# Tuning a nanobody against an archaeal winged helix domain

A leucine sits on a loop of our target, just past the end of a short strand, offering a patch of hydrocarbon among charged and polar neighbours. The target is an ArnR1-like winged helix-turn-helix domain-containing protein from a Candidatus Woesearchaeota archaeon, and the binder is a 115-residue nanobody.

Target sequence: MISDVAYLTRSEKKKQILQILEKPKTPTQISKLLKMHRSSASKILLQMEKKQFVKCLNPDDKMARYYQATEKGLKVLKELEEIEK

Starting nanobody: QVQLQESGGGLVQPGGSLRLSCAASGSTSSIEYMGWYRQPPGKQREWVATISRLLFAVYADSVKGRFAISRDNAKNTVYLQMNDLKPEDTAVYYCNAMTTRSRSWGQGTQVTVSS

Predicted starting complex, target first:
């Protein structure tokens, strides 16, 4: 848990992505909301999925992939936000 | 290990409705996501809908507005309400459960939409 909080504090983009993923979103939607390249959003999502902070809800779909923060991801985000108060 | 049992498939006329159910048993405490896929005759399996434990749902474009996924976390059961059914909805429908690390599949239930 502590190393997980440190993981998020090292990247503002990862924190921002997690903040908007309580509801599921595609990489395209994330890139528009955070004003970043879609390829960068996709790369970060894959990294965060390996750490179990997010999960692809439709991994076999070839059109649009929806990602959502996991329960772990939301818990760690709330811990970070408490520390930053 | 998660076991999934589907029910509710059948034969229905175009414009009709069906409700599918899928109950999970076994090691269910780690299931964060449940959903439905379908395999039309002679085609590859395709995603239909997924619902999280927090009850947020996402749908394939082809079913938006016609299908509604819902979930009873206490019963570890997911439902798919299918309305305004069309012949192209004919498929074997598979229940899916996902943890952060693994996926489980049901045996499938046949839905046939024909006049």
């Amino acid at each position: 848990m502590i190393s997980d909080v440190a993981y998020l504090t090292r990247s503002e983009k990862k924190k921002q992505i997690l903040q908007i993923l309580e509801k599921p979103k595609t990489p395209t939607q994330i890139s528009k909301l955070l004003k970043m390249h879609r390829s960068s959003a996709s790369k970060i999502l894959l990294q965060m999925e390996k750490k179990q902070f997010v999960k692809c809800l439709n991994p076999d779909d070839k059109m649009a992939r929806y990602y959502q923060a996991t329960e772990k991801g939301l818990k760690v985000l709330k811990e970070l936000e408490e520390i930053e108060k | 290990q998660v076991q999934l049992q589907e029910s509710g498939g059948g034969l229905v006329q175009p414009g009709g409705s069906l409700r599918l159910s899928c109950a999970a048993s076994g090691s269910t405490s780690s299931i964060e996501y449940m959903g439905w896929y379908r395999q039309p005759p002679g085609k590859q399996r395709e995603w239909v809908a997924t619902i999280s434990r927090l009850l947020f749902a996402v749908y394939a474009d082809s079913v938006k507005g016609r299908f509604a996924i819902s979930r009873d976390n206490a019963k570890n059961t997911v439902y798919l309400q299918m309305n305004d059914l069309k012949p192209e909805d004919t498929a074997v429908y598979y229940c899916n459960a996902m943890t952060t690390r693994s996926r489980s599949w049901g045996q499938g239930t046949q839905v046939t939409v024909s006049s």

All structures and changes in binding here are computed, and none has been checked by experiment. Numbering runs sequentially along each chain, without an antibody scheme.

That leucine is the target's Leu57, and all three of the nanobody's binding loops, CDR1 to CDR3, reach it in the starting model. Each trial mutates the nanobody and compares it with the parent sequence, the best design up to that point.

## Trial 1: Phe56→Val

Phe56, in CDR2, lies across the target's Glu22, Lys23 and Pro24. With Phe56→Val, the variant is predicted to bind more weakly than the parent sequence, and is set aside. Valine reaches only Pro24, so it probably gives up the ring's coverage of this loop with nothing in return.

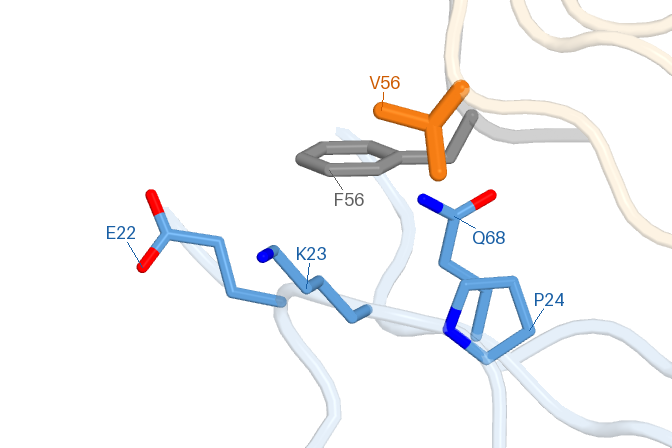
Phe56→Val beside the target's Glu22, Lys23, Pro24 and Gln68, with the old side chain gray, the new one orange and target residues blue. Here and below, any dashes link polar atoms that lie close in one sampled model; the discussion ignores those that don't recur across predictions.

## Trial 2: Arg101→Ser

Arg101, in CDR3, leans against the target's Gln52. Carrying Arg101→Ser, the nanobody is expected to bind about as well as the parent sequence, which stays in place. Serine makes no lasting contact, and the binder's Glu32 stops resting on the target's Glu71. The arginine's contact seems to be worth little.

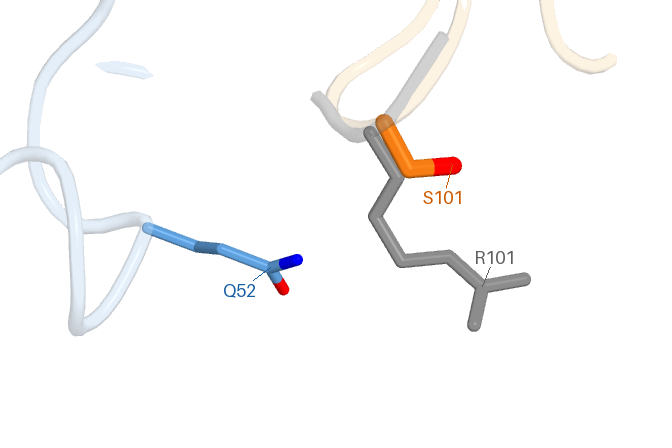
Arg101→Ser beside the target's Gln52.

## Trial 3: Thr50→Leu, Tyr59→Phe and Thr99→Gln

Thr50, in CDR2, touches the target's Leu57 and hydrogen bonds to its backbone. Tyr59 in CDR2 and Thr99 in CDR3 only graze the target's Tyr66 and Lys55, respectively. Predicted affinity falls steeply with these mutations, and none is kept. No reliable complex emerges. Thr50 had the closest contacts and is the natural suspect, but this trial cannot single it out.

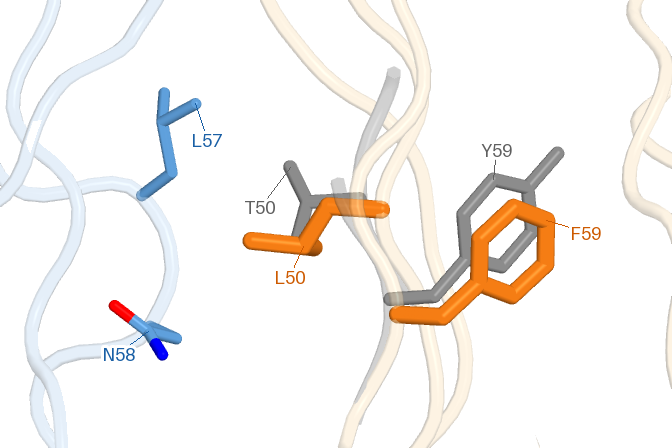
Thr50→Leu and Tyr59→Phe with the target's Leu57 and Asn58.

## Trial 4: Tyr59→Arg

Here Tyr59, which just brushes the target's Tyr66, changes alone. Given Tyr59→Arg, the variant is expected to surpass the parent sequence in binding, and it becomes the new parent. The arginine has no persistent contact with the target, so the contacts do not explain the gain.

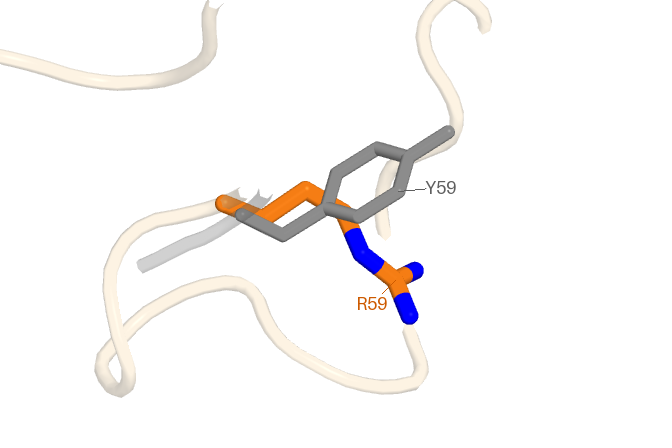
Tyr59→Arg, with no target residue near enough to draw.

## Trial 5: Thr50→Arg

Thr50 meets the target's Leu57 through both packing and a backbone hydrogen bond. It would seem that Thr50→Arg leaves predicted affinity far lower, so threonine stays. The variant cannot be placed on the target with confidence. A long, charged side chain probably has no room here, and the leucine of trial 3 may also have been too bulky.

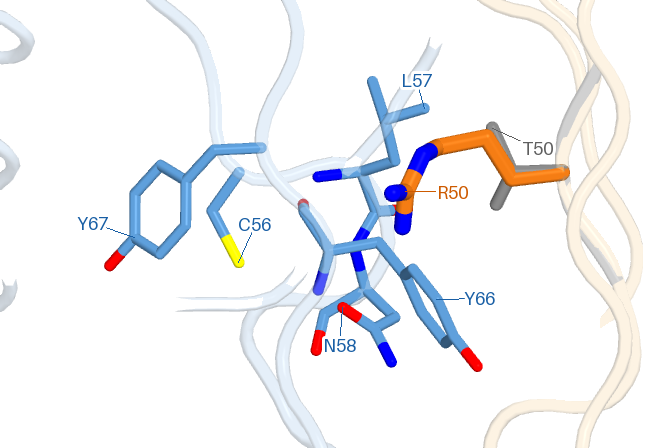
Thr50→Arg laid onto the earlier design's pose, near the target's Cys56, Leu57, Asn58 and Tyr66.

## Trial 6: Phe56→Ser, Arg59→Tyr and Thr100→Leu

Phe56 covers the target's loop from Glu22 to Pro24, while Arg59 has no regular partner. Thr100, in CDR3, touches the target's Gln52 and Thr70, and hydrogen bonds to Gln52 and, through its own backbone, to Lys55. This variant is modelled as a weaker binder than the parent sequence and is dropped.

Ser56 reaches only Pro24, and Tyr59 finds no partner. Leu100 keeps Thr70 and the backbone bond but loses Gln52. The binder's Glu32 also lets go of the target's Glu71, and its Ser52 loses a hydrogen bond to the target's Gln68. Undoing trial 4 may contribute, but the blame cannot be apportioned.

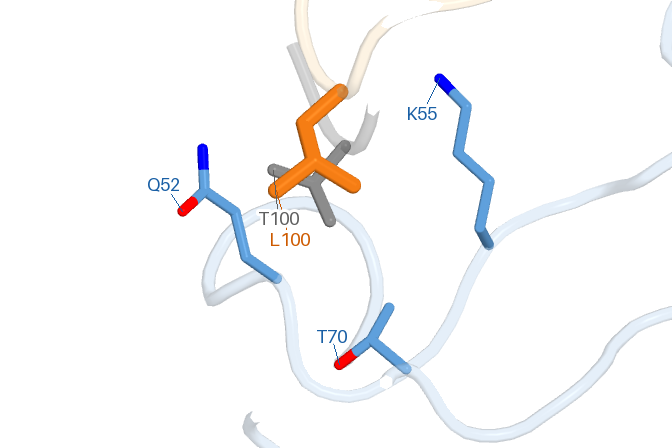
Thr100→Leu among the target's Gln52, Lys55 and Thr70.

## Trial 7: Tyr33→Glu

Tyr33, in CDR1, rests on the target's Lys55 and Leu57. Carrying Tyr33→Glu, the nanobody is predicted to bind less tightly, so the parent sequence stands. Glutamate keeps both contacts and forms a salt bridge with Lys55, while the binder's Thr99 gains a backbone hydrogen bond to that lysine. However, neighbouring Glu32 loses its hold on the target's Glu71. An exposed charge pair may be poor compensation for that and for the missing ring.

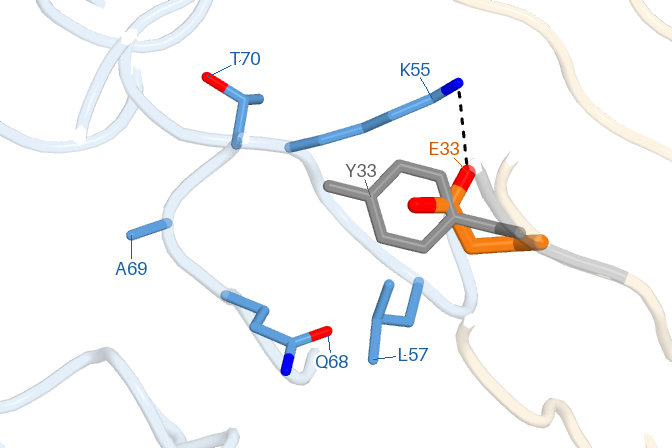
Tyr33→Glu with the target's Lys55, Leu57, Gln68 and Thr70.

## Trial 8: Tyr33→Phe, Thr50→Tyr and Phe56→Trp

Tyr33 contacts the target's Lys55 and Leu57, Thr50 its Leu57, and Phe56 its Glu22 to Pro24. Together the mutations bring a large drop in computed affinity, and all are discarded.

Phe33 adds a contact with the target's Gln68, Tyr50 touches Leu57 without the hydrogen bond, and Trp56 meets only Lys23. CDR3 gains some packing, but the binder's Tyr37, Trp47 and Ser52 lose contact with the target's Asp60, Asp61 and Gln68, respectively. Crowding at position 50 would fit trial 5, though it is not isolated here.

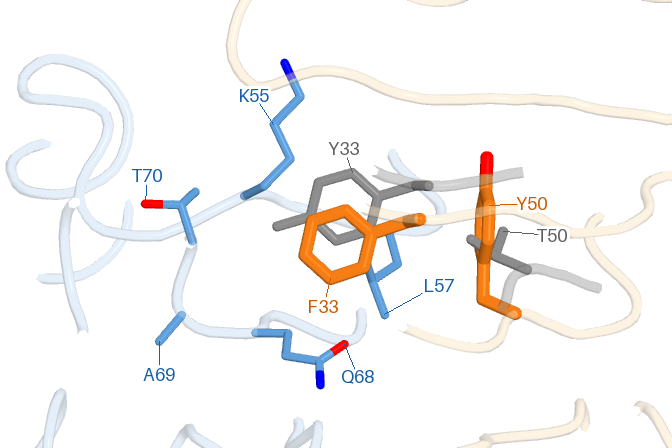
Tyr33→Phe and Thr50→Tyr near the target's Lys55, Leu57 and Gln68.

## Trial 9: Tyr33→Arg

This time a positive side chain replaces the ring lying on the target's Lys55 and Leu57. Given Tyr33→Arg, the variant is expected to fall short of the parent sequence, and is not kept. Arginine still touches Leu57 and hydrogen bonds to the backbone of the target's Cys56, while the binder's Tyr37 gains a bond to the target's Asp60. But the Lys55 contact goes, and Glu32 again leaves the target's Glu71. Since either charge lowers predicted binding, the ring itself probably matters.

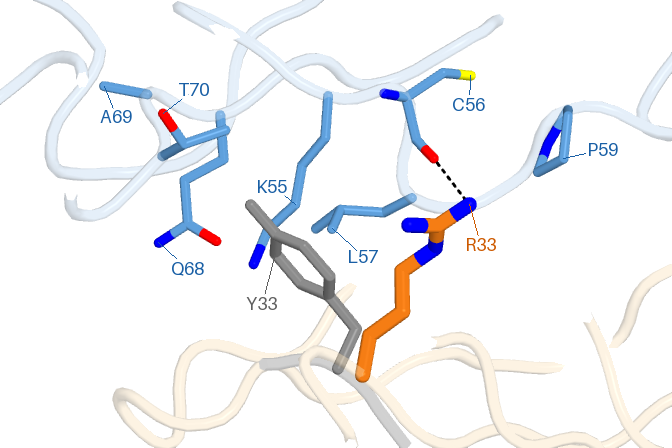
Tyr33→Arg with the target's Lys55, Cys56 and Leu57.

## Trial 10: Leu54→Lys, Phe56→Leu and Thr100→Tyr

Leu54, in CDR2, skims the target's Leu74, Phe56 covers its Glu22 to Pro24, and Thr100 engages its Gln52, Lys55 and Thr70. The combination appears to leave predicted affinity lower, and the parent sequence remains.

Lys54 has no lasting contact, and Leu56 makes only glancing ones. Tyr100 touches Lys55 and Thr70 but loses the hydrogen bonds threonine had. The binder's Tyr33 and Arg103 gain contacts, while its Glu32 separates from the target's Glu71. Any of these losses could be responsible.

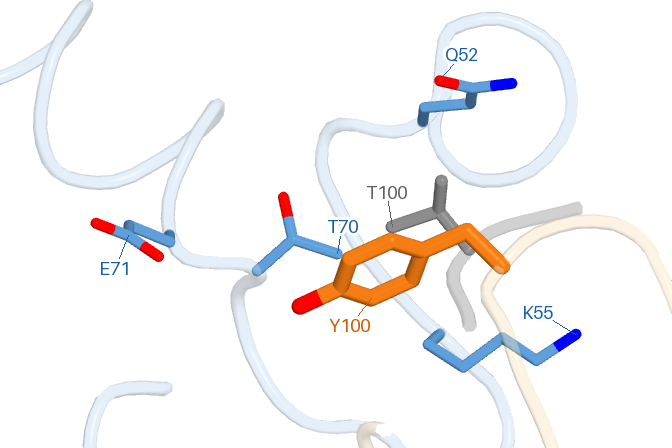
Thr100→Tyr among the target's Gln52, Lys55, Thr70 and Glu71.

## Trial 11: Arg103→Gln

Arg103, in CDR3, forms a salt bridge with the target's Asp60. With Arg103→Gln, the variant is predicted to be a weaker binder than the parent sequence, so arginine stays. Glutamine makes no steady contact. It is polar but shorter and uncharged, which suggests that the aspartate needs a positive partner that can reach it.

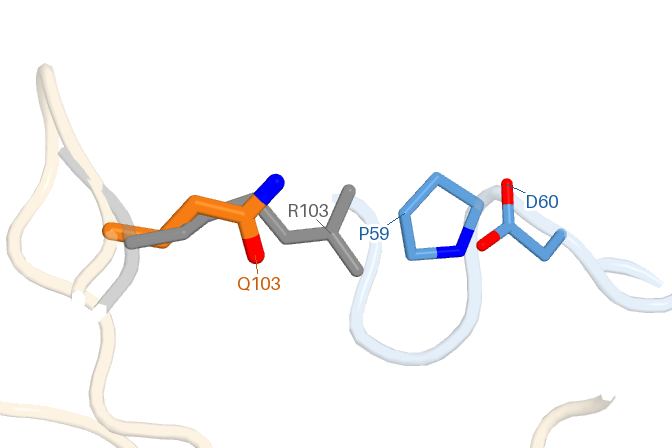
Arg103→Gln beside the target's Pro59 and Asp60.

## Trial 12: Tyr33→Trp, Phe56→Ser and Thr100→Leu

Tyr33 sits on the target's Lys55 and Leu57, Phe56 on its Glu22 to Pro24, and Thr100 by its Gln52, Lys55 and Thr70. Carrying these mutations, the nanobody is predicted to bind more strongly than the parent sequence, and all three go forward.

Trp33 keeps tyrosine's contacts, extends to Thr70 and hydrogen bonds to the target's Gln68. Ser56 also bonds to Gln68. Leu100 touches Gln52 and Thr70 and retains the backbone bond to Lys55. The binder's Ser52 loses its own bond to Gln68, and Trp47 and Val58 shed some packing.

Ser56 and Leu100 also appeared in trial 6, with the opposite result. Tryptophan's broad ring is a plausible reason, but the two variants differ at position 59 too, so it cannot take sole credit.

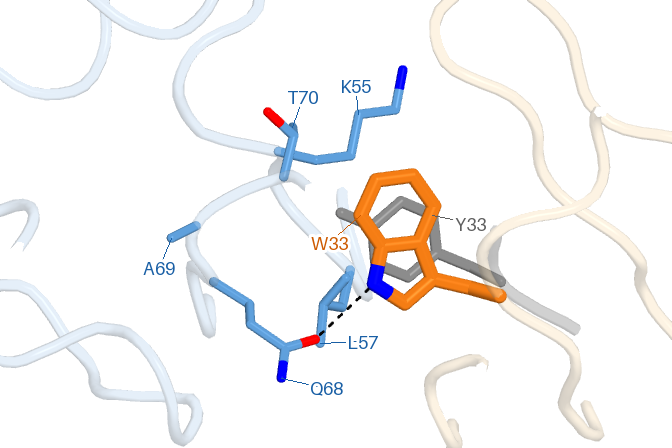
Tyr33→Trp with the target's Lys55, Leu57, Gln68 and Thr70.

## Trial 13: Glu32→Asp

Glu32, in CDR1, touches the target's Thr70 and Glu71 and hydrogen bonds to the Glu71 backbone, despite their like charges. Computed affinity goes down with Glu32→Asp, and glutamate stays. Aspartate makes no lasting contact. The binder's Arg53 also loses its salt bridge to Glu71, and Ser56 its bond to the target's Gln68. With the charge unchanged, the likely problem is a side chain one carbon too short.

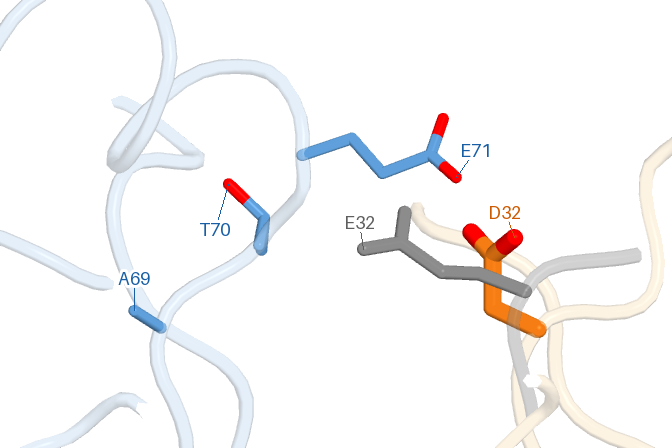
Glu32→Asp near the target's Ala69, Thr70 and Glu71.

## Trial 14: Leu100→Gly

Leu100 lies against the target's Gln52 and Thr70, with a backbone hydrogen bond to its Lys55. Given Leu100→Gly, the variant is expected to trail the parent sequence and is dropped. Glycine hardly meets those residues. The binder's Arg101 picks up Gln52, but Ser56 loses its bond to the target's Gln68. Removing the side chain probably costs packing and loosens CDR3.

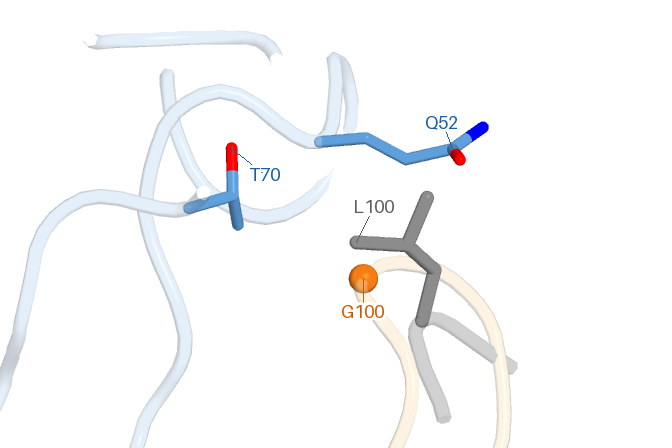
Leu100→Gly beside the target's Gln52 and Thr70.

## Trial 15: Arg103→Leu

A hydrophobic residue now replaces the arginine paired with the target's Asp60. It would seem that Arg103→Leu leaves predicted affinity much lower, so the parent sequence holds. Leucine touches the target's Leu57 instead. That contact apparently cannot replace the salt bridge, and a nonpolar group near the aspartate may add a further cost.

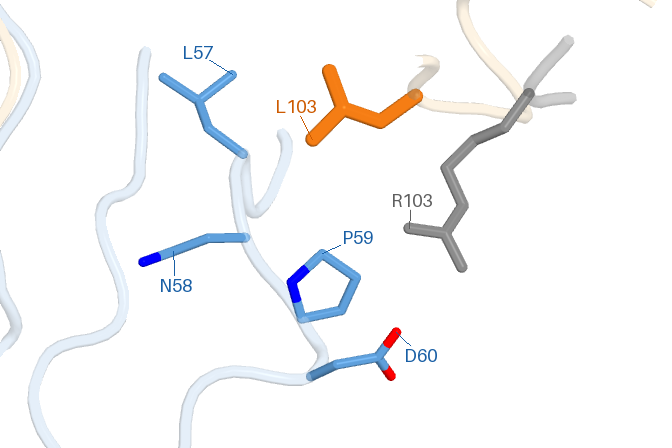
Arg103→Leu with the target's Leu57, Asn58, Pro59 and Asp60.

## Trial 16: Glu32→Leu, Arg53→Lys and Val58→Asn

Glu32 holds the target's Thr70 and Glu71. In CDR2, Arg53 forms a salt bridge with Glu71, and Val58 nestles against the target's Pro24 and Tyr66. This variant is predicted to be a far weaker binder than the parent sequence and is discarded. It yields no trustworthy complex. The mutations alter both partners of Glu71 and put a polar group on a hydrophobic patch, and either could be the cause.

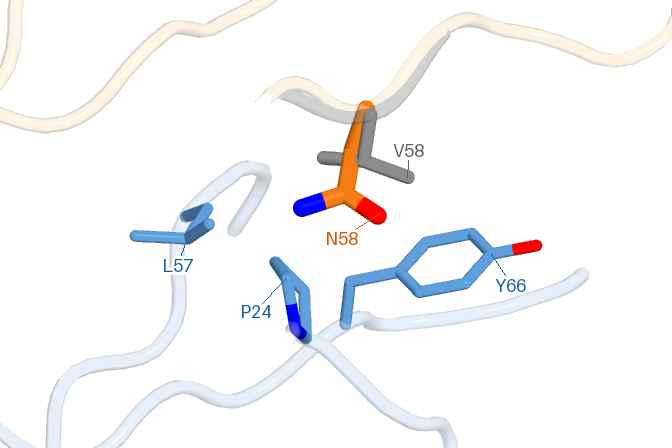
Val58→Asn laid onto the earlier design's pose, near the target's Pro24, Leu57 and Tyr66.

## Trial 17: Ser52→Asn

Ser52, in CDR2, now has only slight contact with the target's Gln68. Carrying Ser52→Asn, the nanobody is expected to bind more tightly, and it becomes the parent sequence. Asparagine settles against Gln68, and the binder's Ser56 gains a hydrogen bond to the backbone of the target's Glu22. The somewhat larger polar side chain may fill a gap and steady CDR2.

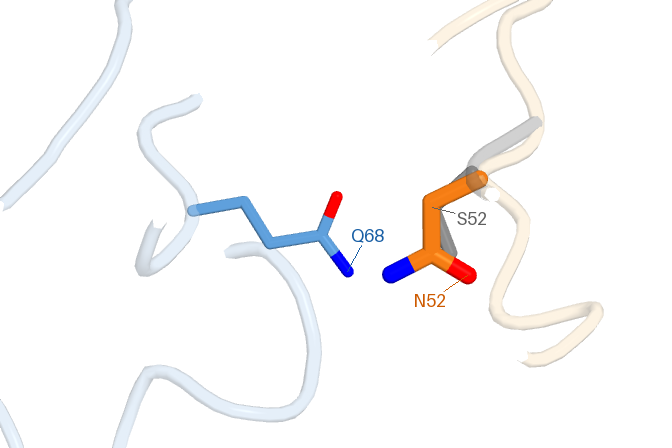
Ser52→Asn beside the target's Gln68.

## Trial 18: Leu100→His

Leu100 still touches the target's Gln52 and Thr70 and bonds through its backbone to Lys55. Modelled affinity declines with Leu100→His, so leucine stays. Histidine keeps the packing and hydrogen bonds to Gln52, but the backbone bond disappears. The binder's Met98 also loses Lys55, and Ser56 its bond to the target's Glu22. As with tyrosine in trial 10, a ring may hold the backbone out of position.

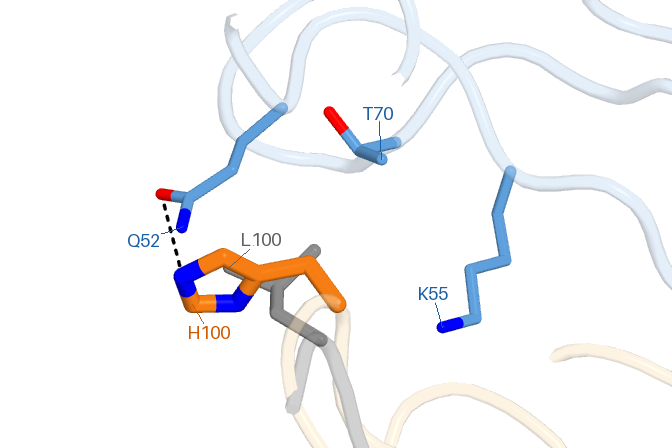
Leu100→His among the target's Gln52, Lys55 and Thr70.

## Trial 19: Arg103→Ala

This mutation trims the partner of the target's Asp60 to a methyl group. Given Arg103→Ala, the variant is expected to fall short of the parent sequence and is not kept. The nanobody docks differently, with alanine against the target's Leu57. All the replacements tried here lose the salt bridge, the simplest explanation for their weaker predicted binding.

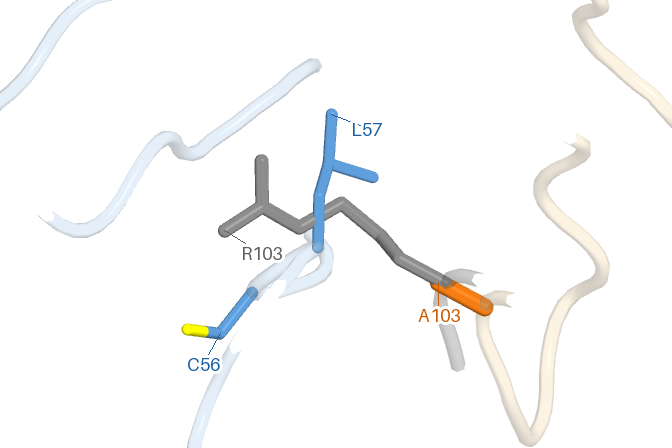
Arg103→Ala near the target's Cys56 and Leu57, with the old binder laid onto the new pose.

## What this target wants

The best design comes from trial 17 and carries Tyr33→Trp, Ser52→Asn, Phe56→Ser, Tyr59→Arg and Thr100→Leu. It is predicted to bind far better than the starting nanobody, with a confidently modelled interface.

Final nanobody: QVQLQESGGGLVQPGGSLRLSCAASGSTSSIEWMGWYRQPPGKQREWVATINRLLSAVRADSVKGRFAISRDNAKNTVYLQMNDLKPEDTAVYYCNAMTLRSRSWGQGTQVTVSS

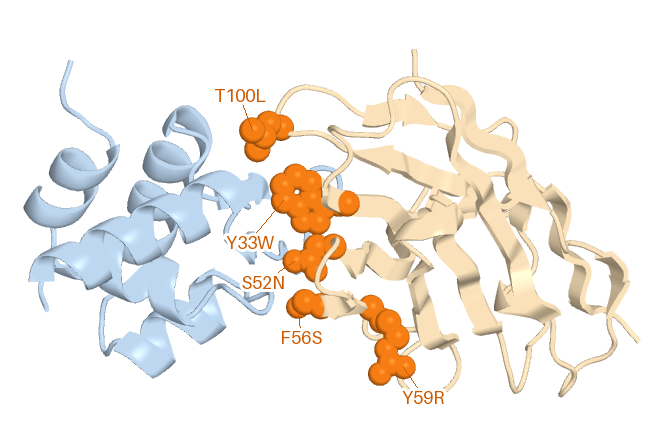
The final complex, with the target pale blue, the binder pale orange and side chains that differ from the start as orange spheres.

The predictions favor a broad aromatic residue at binder position 33, where tryptophan spans the target's Lys55, Leu57 and Thr70 and bonds to its Gln68. Beside it, a small Thr50 and Met98 help cover Leu57. The binder's Trp47 and Val58 meet the target's Tyr66, and Leu100 supplies packing while preserving the backbone bond to Lys55.

Around this core, they favor polar side chains of suitable length. The binder's Arg103 pairs with the target's Asp60, Glu32 and Arg53 hold its Glu71, and Asn52 and Ser56 meet its Gln68, although serine helps only as part of a combination. Arginine is preferred at position 59 for reasons the contacts leave open, while position 101 tolerates serine.

The predictions argue against bulk at position 50, a charge at 33, a shorter acid at 32, glycine or a ring at 100, and an uncharged residue at 103.